Working through a two-helix minibinder against an XRE-family regulator, swap by swap

The target is a transcriptional regulator of the XRE family from Beijerinckia, possibly just one domain of it. The binder is a 67-residue minibinder.

Target: MIINFPEIDPADRAVGLRVRKWREKRGMSLAELAAALHLTRSEMIRAEDGRAHLSATQLYAATLHLHIPMRLLFEDYEMR
Starting binder: DDFDFEDFIEDLKRQLRALRYEMRRFLERIKDSDAVSEDEKAMLRYAINAFIELRDFIQSFAEREEQ

Co-folded model of the target and the binder:
């Protein structure tokens, strides 16, 4: 019997961390962004921790509320 | 009310072009390397899927207008 353990996707972790970084930089609370994406606070916490996948439309909605271009969620060294 | 659908679509198209450009830059970097990390592969896959999803999202509005 093979037991499969849940693993955090490295892309989900990186994207989630960048969403959290920009949310904090913009002074937006987790609850505010969660509401904007129609997520519960718990769902948003999991997404920012990389334990849940954010769809492309959820990411785009997040970038609109955070006033950042979407490419910044996929790059390590772009600022602003 | 004050929502400008044309501006929304144009912004989304602009974001798609920027995302495609980043994917091309990533592919160029991979061509210069002997190894690609699993993190790099995962990020490329996420970016490609996001591009496809957003492109399909835009197309759904065009199909709706044909009704």
């Amino acid at each position: 019997m093979i037991i499969n353990f849940p693993e955090i996707d490295p892309a989900d972790r990186a994207v989630g961390l960048r969403v959290r970084k920009w949310r904090e930089k913009r002074g937006m609370s987790l609850a505010e962004l969660a509401a904007a994406l129609h997520l519960t606070r718990s769902e948003m916490i999991r997404a920012e921790d990389g334990r849940a996948h954010l769809s492309a439309t959820q990411l785009y909605a997040a970038t609109l509320h955070l006033h950042i271009p979407m490419r910044l969620l996929f790059e390590d060294y772009e600022m602003r | 009310d004050d929502f400008d659908f044309e501006d929304f679509i144009e912004d989304l198209k602009r974001q798609l072009r920027a995302l495609r450009y980043e994917m091309r830059r990533f592919l160029e970097r991979i061509k210069d390397s002997d190894a690609v990390s699993e993190d790099e592969k995962a990020m490329l896959r996420y970016a490609i899927n996001a591009f496809i999803e957003l492109r399909d999202f835009i197309q759904s509005f065009a199909e709706r207008e044909e009704q």

The site is a mostly greasy patch on the target, built from helix residues such as Ala11, Val15, Leu59, Tyr60, Met70 and Phe74, with loop residues (Pro10's neighbor Asp9, His53, Leu54, Glu75) around it. Two binder helices cover it. In the starting model, helix 1 put Phe8, Asp11 and Leu12 on target Tyr60, and Leu19 on target Phe74. Helix 2 put Met43 and Tyr46 against target Ala11, Val15 and Phe74, while Glu53 hydrogen-bonded to the backbone of target Ala56. All structures here are models, and every verdict on binding is computed from how a structure predictor scored the interface, not measured at the bench. Each design below was built on the best one so far, which I call the reference.

1. The first design carried Ala47→Val/Ala50→Val, both on helix 2. Ala47 sat against target Phe74, and Ala50 only grazed Ala56, Met70 and Phe74. Honestly, the Ala47→Val/Ala50→Val mutant looks like an improvement in the model, so it became the reference. Val47 stayed on Phe74, and Val50 now made proper contact with Ala56 and Phe74. The likely reason is that valine offers more greasy surface than alanine to a greasy patch, though the two swaps weren't separated.

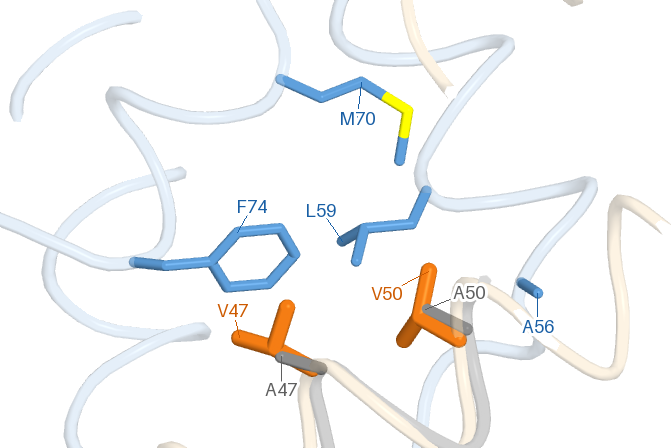
Ala47→Val and Ala50→Val near target Ala56, Leu59, Met70 and Phe74, with old side chains gray, new ones orange and target residues blue. In every panel, a dashed line is a polar contact in that particular model; the text follows the consensus of the predictions, so the two can differ.

2. Next came Leu19→Ile/Leu54→Phe. Leu19, on helix 1, touched target Met70 and Phe74; Leu54, on helix 2, touched target Ala56, Thr57 and Met70. Versus the reference, the Leu19→Ile/Leu54→Phe variant is probably the weaker binder, and it was dropped. Ile19 added Arg71 and Phe54 added Tyr60, but binder Val50 came off Phe74 and binder Phe57 came off Thr57. Perhaps the bulkier ring at 54 disturbed its neighbors; the pair can't tell us which swap hurt.

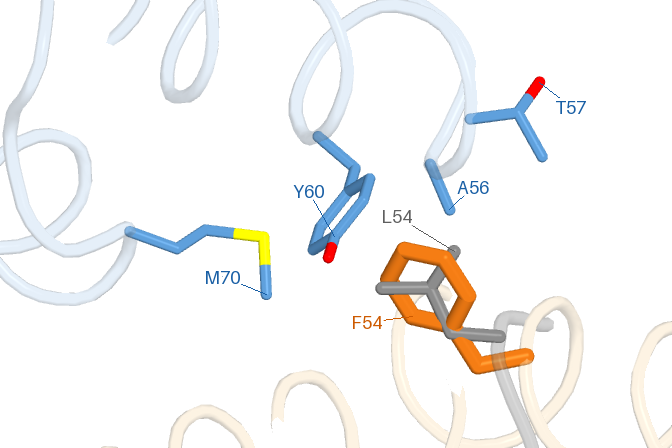
Leu54→Phe beside target Ala56, Thr57, Tyr60 and Met70.

3. This design paired Leu19→Ile with Phe57→Asn. Leu19 was still on target Met70 and Phe74, and Phe57, late in helix 2, rested on target Thr57. Model output for Leu19→Ile/Phe57→Asn: severely impaired binding to the target. The reference stayed put. The model didn't settle on a docked arrangement, so there are no new contacts to read. Trading an aromatic ring for a small polar group plausibly cost greasy contact, but the blame can't be divided.

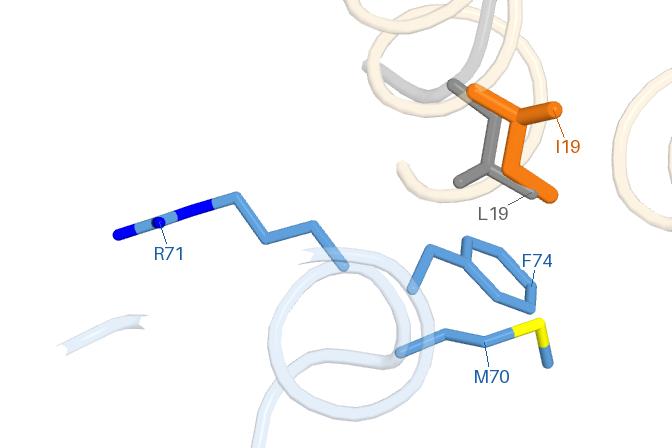
Leu19→Ile beside target Met70, Arg71 and Phe74.

4. Asp11→Ser/Arg17→Ala changed helix 1 only. Asp11 hydrogen-bonded to target Tyr60, while Arg17 had no steady contact with the target. Honestly, the Asp11→Ser/Arg17→Ala mutant looks like a step backward by the model's reckoning, and it wasn't kept. Ser11 held on to the hydrogen bond, and the backbone of binder Phe8 gained one to Tyr60 as well. The contacts therefore don't explain the drop. Both swaps did remove a charge, which may matter in ways a contact list misses.

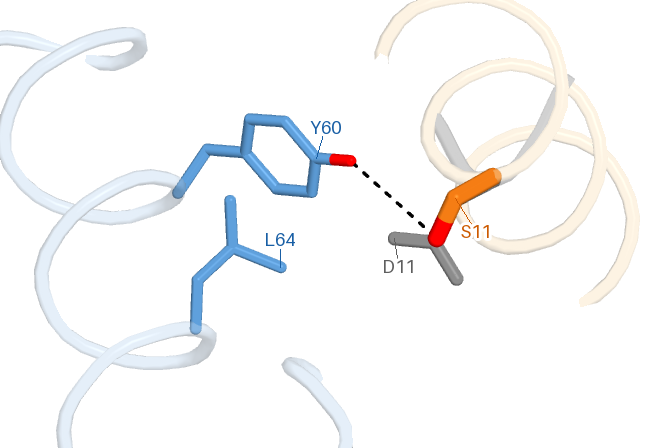
Asp11→Ser beside target Tyr60 and Leu64.

5. Ala18→Gly/Asn49→Glu altered one residue on each helix, neither with a steady target contact beforehand. Versus the reference, the Ala18→Gly/Asn49→Glu variant is probably the stronger binder, by a large predicted margin, and it became the new reference. Glu49 now hydrogen-bonded to target His53, while Gly18 merely brushed Arg71. Tyr46 also regained its hydrogen bond to the backbone of target Leu54. An acid facing a histidine is a sensible polar match, so Glu49 is the easier swap to rationalize, but the glycine's share is unknown.

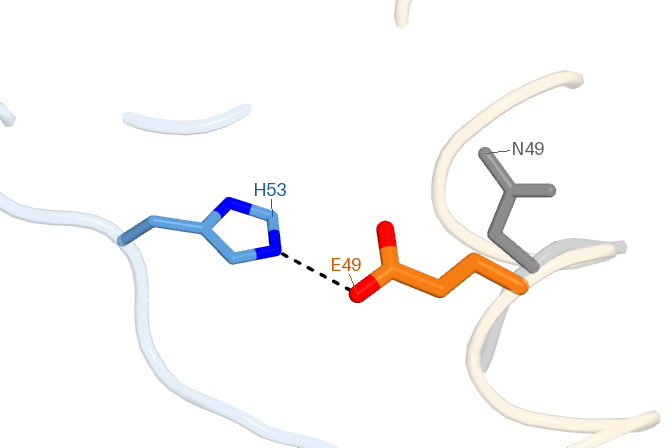
Asn49→Glu beside target His53.

6. Three helix 1 swaps came together in Leu12→Met/Leu19→Asn/Arg25→Met. Leu12 lay on target Tyr60, Leu19 on target Met70 and Phe74, and Arg25 touched nothing steadily. Model output for Leu12→Met/Leu19→Asn/Arg25→Met: badly impaired binding to the target. The reference was unchanged. No reliable pose came out. Putting a polar amide where Leu19 met two greasy residues is a likely contributor, though not a proven one.

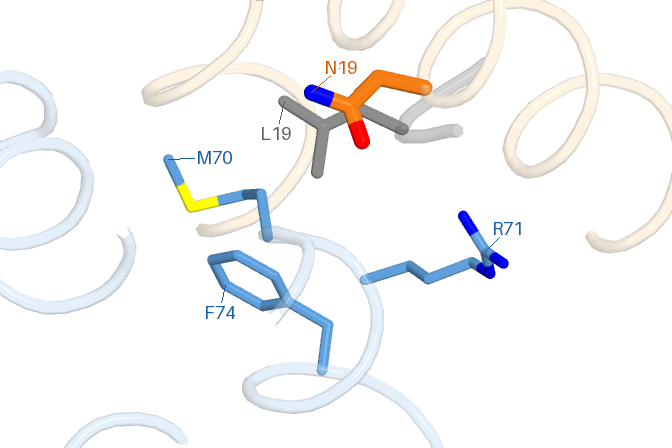
Leu19→Asn beside target Met70, Arg71 and Phe74.

7. Phe8→Leu/Tyr46→Met removed two aromatics. Phe8 sat on target Tyr60. Tyr46 covered target Ala11, Val15, His53, Leu59 and Phe74, and hydrogen-bonded to the backbone of Leu54. Honestly, the Phe8→Leu/Tyr46→Met mutant looks like a big step backward in the prediction, so the reference stood. The modelled complex lost its definition. Methionine is greasy but has no hydroxyl to replace tyrosine's hydrogen bond, which may be part of the story.

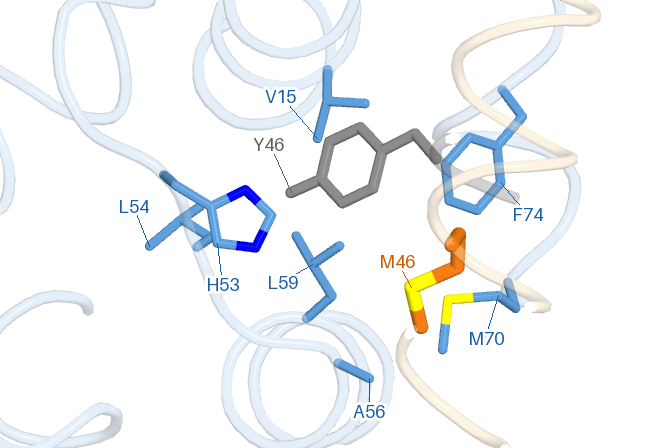
Tyr46→Met among target residues including Val15, His53, Leu54, Leu59 and Phe74.

8. Leu12→Trp/Leu19→Ile kept both helix 1 positions hydrophobic. Leu12 had been on target Tyr60 and Leu19 on target Met70 and Phe74. Versus the reference, the Leu12→Trp/Leu19→Ile variant is probably a far weaker binder, and it was set aside. The predictor gave no trustworthy placement. Tryptophan is much larger than leucine and may not have fit, but that's only an inference.

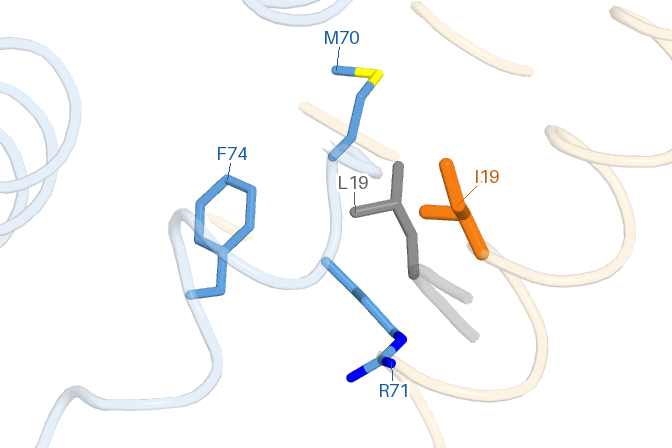
Leu19→Ile, laid onto the earlier design's pose, beside target Met70, Arg71 and Phe74.

9. Tyr46→Asn/Glu53→Gly hit helix 2 twice. Tyr46 held its broad set of contacts around target Val15, His53 and Phe74, and Glu53 lay against target Ala56. Model output for Tyr46→Asn/Glu53→Gly: drastically impaired binding to the target. It was not carried forward. With no dependable pose, the new side chains can't be assessed. Losing the aromatic ring at 46 and the whole side chain at 53 would both be expected to strip away contact.

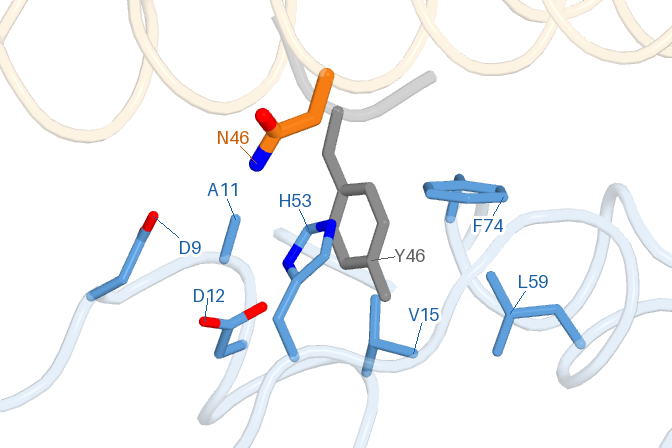
Tyr46→Asn, laid onto the earlier design's pose, among target residues including Ala11, Val15, His53, Leu59 and Phe74.

10. Leu19→Ser/Arg25→His returned to helix 1. Leu19 touched target Met70 and Phe74; Arg25 had no steady partner. Honestly, the Leu19→Ser/Arg25→His mutant looks like a steep step backward on the computed ranking, and the reference held. The docking was left unresolved. Serine is small and polar, a poor replacement for leucine against greasy neighbors, and that is the likelier cause given Arg25's lack of contact.

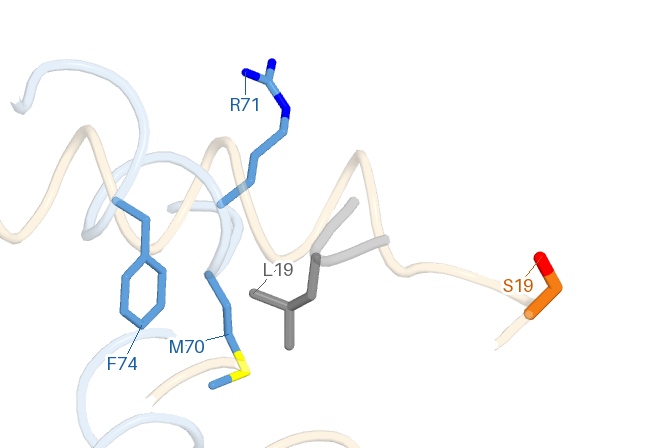
Leu19→Ser, laid onto the earlier design's pose, beside target Met70, Arg71 and Phe74.

11. Met43→Ile/Tyr46→Trp/Leu54→Val changed three contact residues on helix 2. Met43 touched target Ala11, Val15 and Phe74; Tyr46 had its wide contacts plus the Leu54 backbone hydrogen bond; binder Leu54 touched target Ala56 and Met70. Versus the reference, the Met43→Ile/Tyr46→Trp/Leu54→Val variant is probably much the weaker binder, so it was discarded. No firm pose emerged. All three stayed largely hydrophobic, so greasiness alone evidently wasn't enough; size and shape may be what failed.

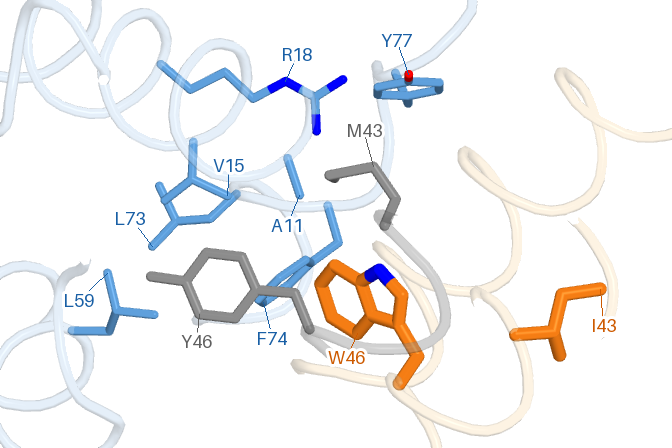
Met43→Ile and Tyr46→Trp, laid onto the earlier design's pose, among target residues including Ala11, Val15, Leu59 and Phe74.

12. Leu12→Ala/Arg29→Ser/Val50→Tyr spanned both helices. Leu12 was on target Tyr60, Arg29 touched nothing steadily, and Val50 sat on target Ala56 and Phe74. Model output for Leu12→Ala/Arg29→Ser/Val50→Tyr: heavily impaired binding to the target. The reference remained. The model couldn't place this binder with confidence. Alanine gives Tyr60 less to touch, and tyrosine is far bulkier than valine; either could be at fault.

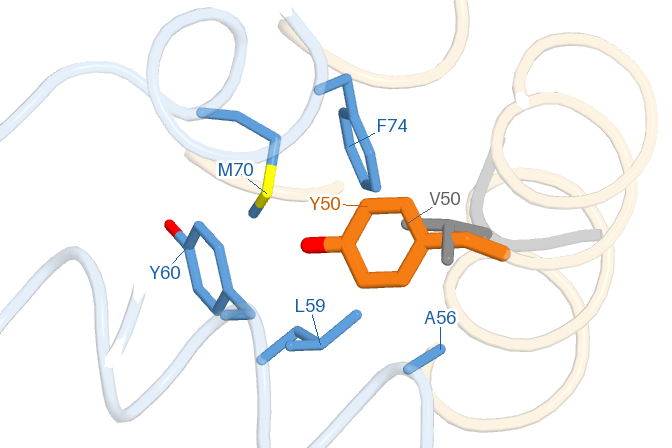
Val50→Tyr beside target Ala56, Leu59, Tyr60, Met70 and Phe74.

13. Glu22→Leu/Glu40→Gln/Glu53→Asp adjusted three acids. Glu22 lay between target Arg71 and the like-charged Glu75, Glu40 had no steady contact, and Glu53 sat against target Ala56. Honestly, the Glu22→Leu/Glu40→Gln/Glu53→Asp mutant looks like a major step backward, as modelled, and it went no further. Its pose was too uncertain to interpret. Leu22 gives up a charge that could favor Arg71, and Asp53 is shorter than glutamate, but neither effect was isolated.

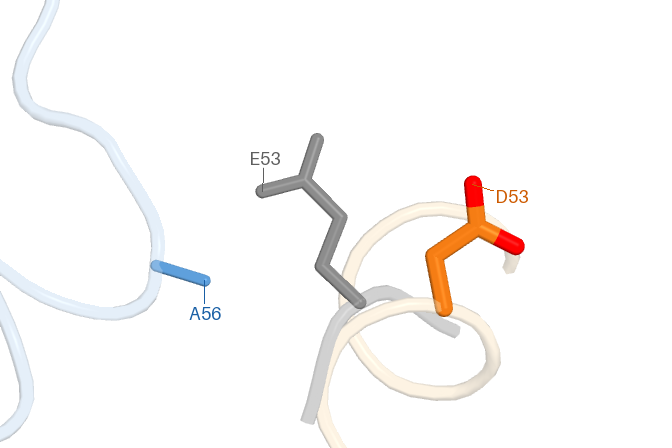
Glu53→Asp, laid onto the earlier design's pose, beside target Ala56.

14. Asp11→His/Gln15→Thr/Ala42→Ser followed. Asp11 hydrogen-bonded to target Tyr60, Gln15 touched Tyr60 and Met70 and hydrogen-bonded to the Met70 backbone, and Ala42 rested on target Pro10. Versus the reference, the Asp11→His/Gln15→Thr/Ala42→Ser variant is probably a far weaker binder, and the reference was retained. Again there was no pose worth reading. Threonine is shorter than glutamine and may not reach as far, though any of the three could be responsible.

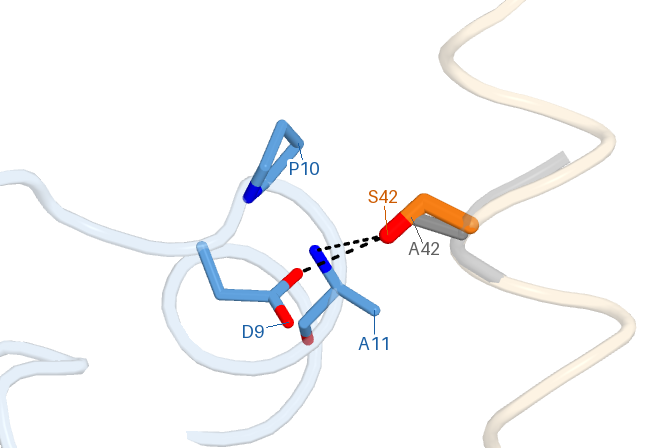
Ala42→Ser beside target Asp9, Pro10 and Ala11.

15. Lys41→Tyr/Asp56→Ala/Ile58→Lys changed three helix 2 residues, none with a steady target contact. Model output for Lys41→Tyr/Asp56→Ala/Ile58→Lys: improved binding to the target. It became the reference. The new side chains still touched nothing steadily. Nearby, binder Leu54 moved from target Ala56 to Tyr60, and binder Phe57 regained Thr57. Those small shifts don't really explain the gain, and I wouldn't pin it on any one swap.

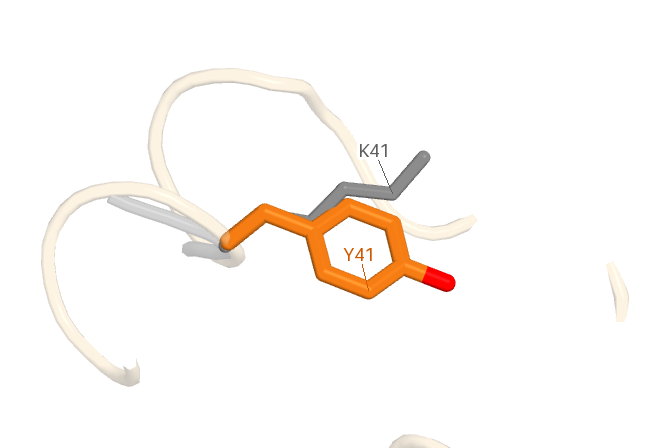
Lys41→Tyr, with no target residue close enough to be drawn.

16. Phe8→Gly/Ala42→Ser combined a large loss of side chain with a tiny addition. Phe8 was on target Tyr60 and Ala42 on target Pro10. Honestly, the Phe8→Gly/Ala42→Ser mutant looks like a step backward in the model, and it wasn't adopted. Ser42 kept Pro10 and gained hydrogen bonds to Asp9 and to the backbone of Ala11, while Gly8 scarcely met Tyr60. Losing the aromatic ring probably outweighed the new polar contacts, although the swaps were never tested apart.

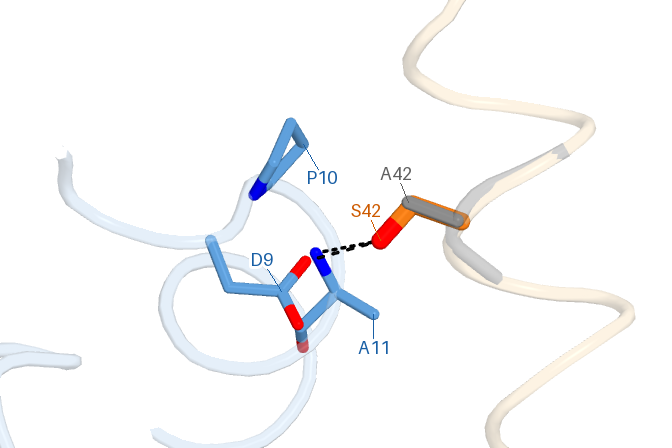
Ala42→Ser beside target Asp9, Pro10 and Ala11.

17. Gln15→Thr/Glu22→Leu/Phe57→Glu removed three contacting side chains. Gln15 touched target Tyr60 and Met70 and hydrogen-bonded to the Met70 backbone, Glu22 touched Arg71 and Glu75, and Phe57 sat on Thr57. Versus the reference, the Gln15→Thr/Glu22→Leu/Phe57→Glu variant is probably much the weaker binder, so the reference stayed. Here the contacts were readable: Thr15 and Leu22 had no steady ones, Glu57 only skimmed Thr57, and Asp11 lost its hydrogen bond to Tyr60. The simplest inference is that shorter or mismatched side chains gave up contact along both helices.

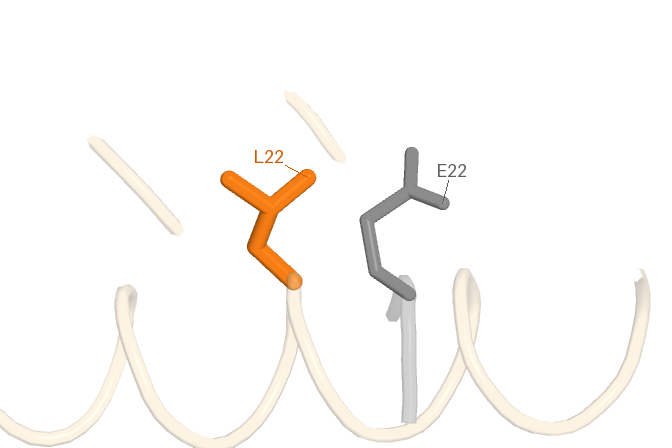
Glu22→Leu, with the old binder laid onto the new pose and no target residue close enough to be drawn.

The best design overall was the one from paragraph 15, carrying the swaps from paragraphs 1, 5 and 15. It is predicted to bind far better than the start.

Final binder: DDFDFEDFIEDLKRQLRGLRYEMRRFLERIKDSDAVSEDEYAMLRYVIEVFIELRAFKQSFAEREEQ

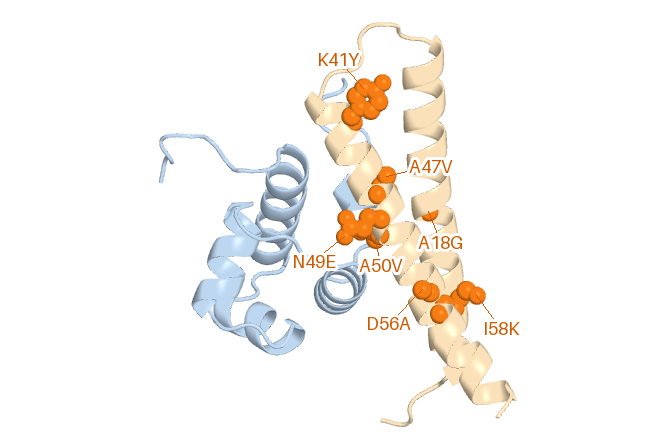
The whole final complex, target pale blue and binder pale orange, with the side chains that differ from the start as orange spheres.

So what does this target seem to want? The predictions favor a greasy, well-fitted core with polar contacts around it. On helix 1, that means Phe8 and Leu12 on target Tyr60, and Leu19 on Met70 and Phe74. Every replacement tried at these positions came with a worse prediction, including hydrophobic ones, but always alongside other swaps. On helix 2, Met43 and Tyr46 cover Ala11, Val15 and Phe74, and Tyr46 adds a hydrogen bond to the Leu54 backbone; Met, Asn and Trp at 46 all appeared in designs predicted to be far worse. Valine at 47 and 50 looks favorable as a pair, whereas tyrosine at 50 turned up in a failed combination.

Around that core, the models favor Asp11 near Tyr60, Gln15 reaching the Met70 backbone, Glu22 by Arg71, Glu49 by His53 and Glu53 at the Ala56 backbone. Keep Leu54 and Phe57 too, since no substitute in the tested combinations helped. What to avoid, on this evidence, is small or polar residues in the greasy core, oversized rings where a leucine or valine already fits, and shortened side chains at the polar contacts. Positions without target contact can still matter, as paragraph 15 shows, but the contacts don't say why. Since nearly every lesson rests on combined swaps, single-swap tests would be the natural next check.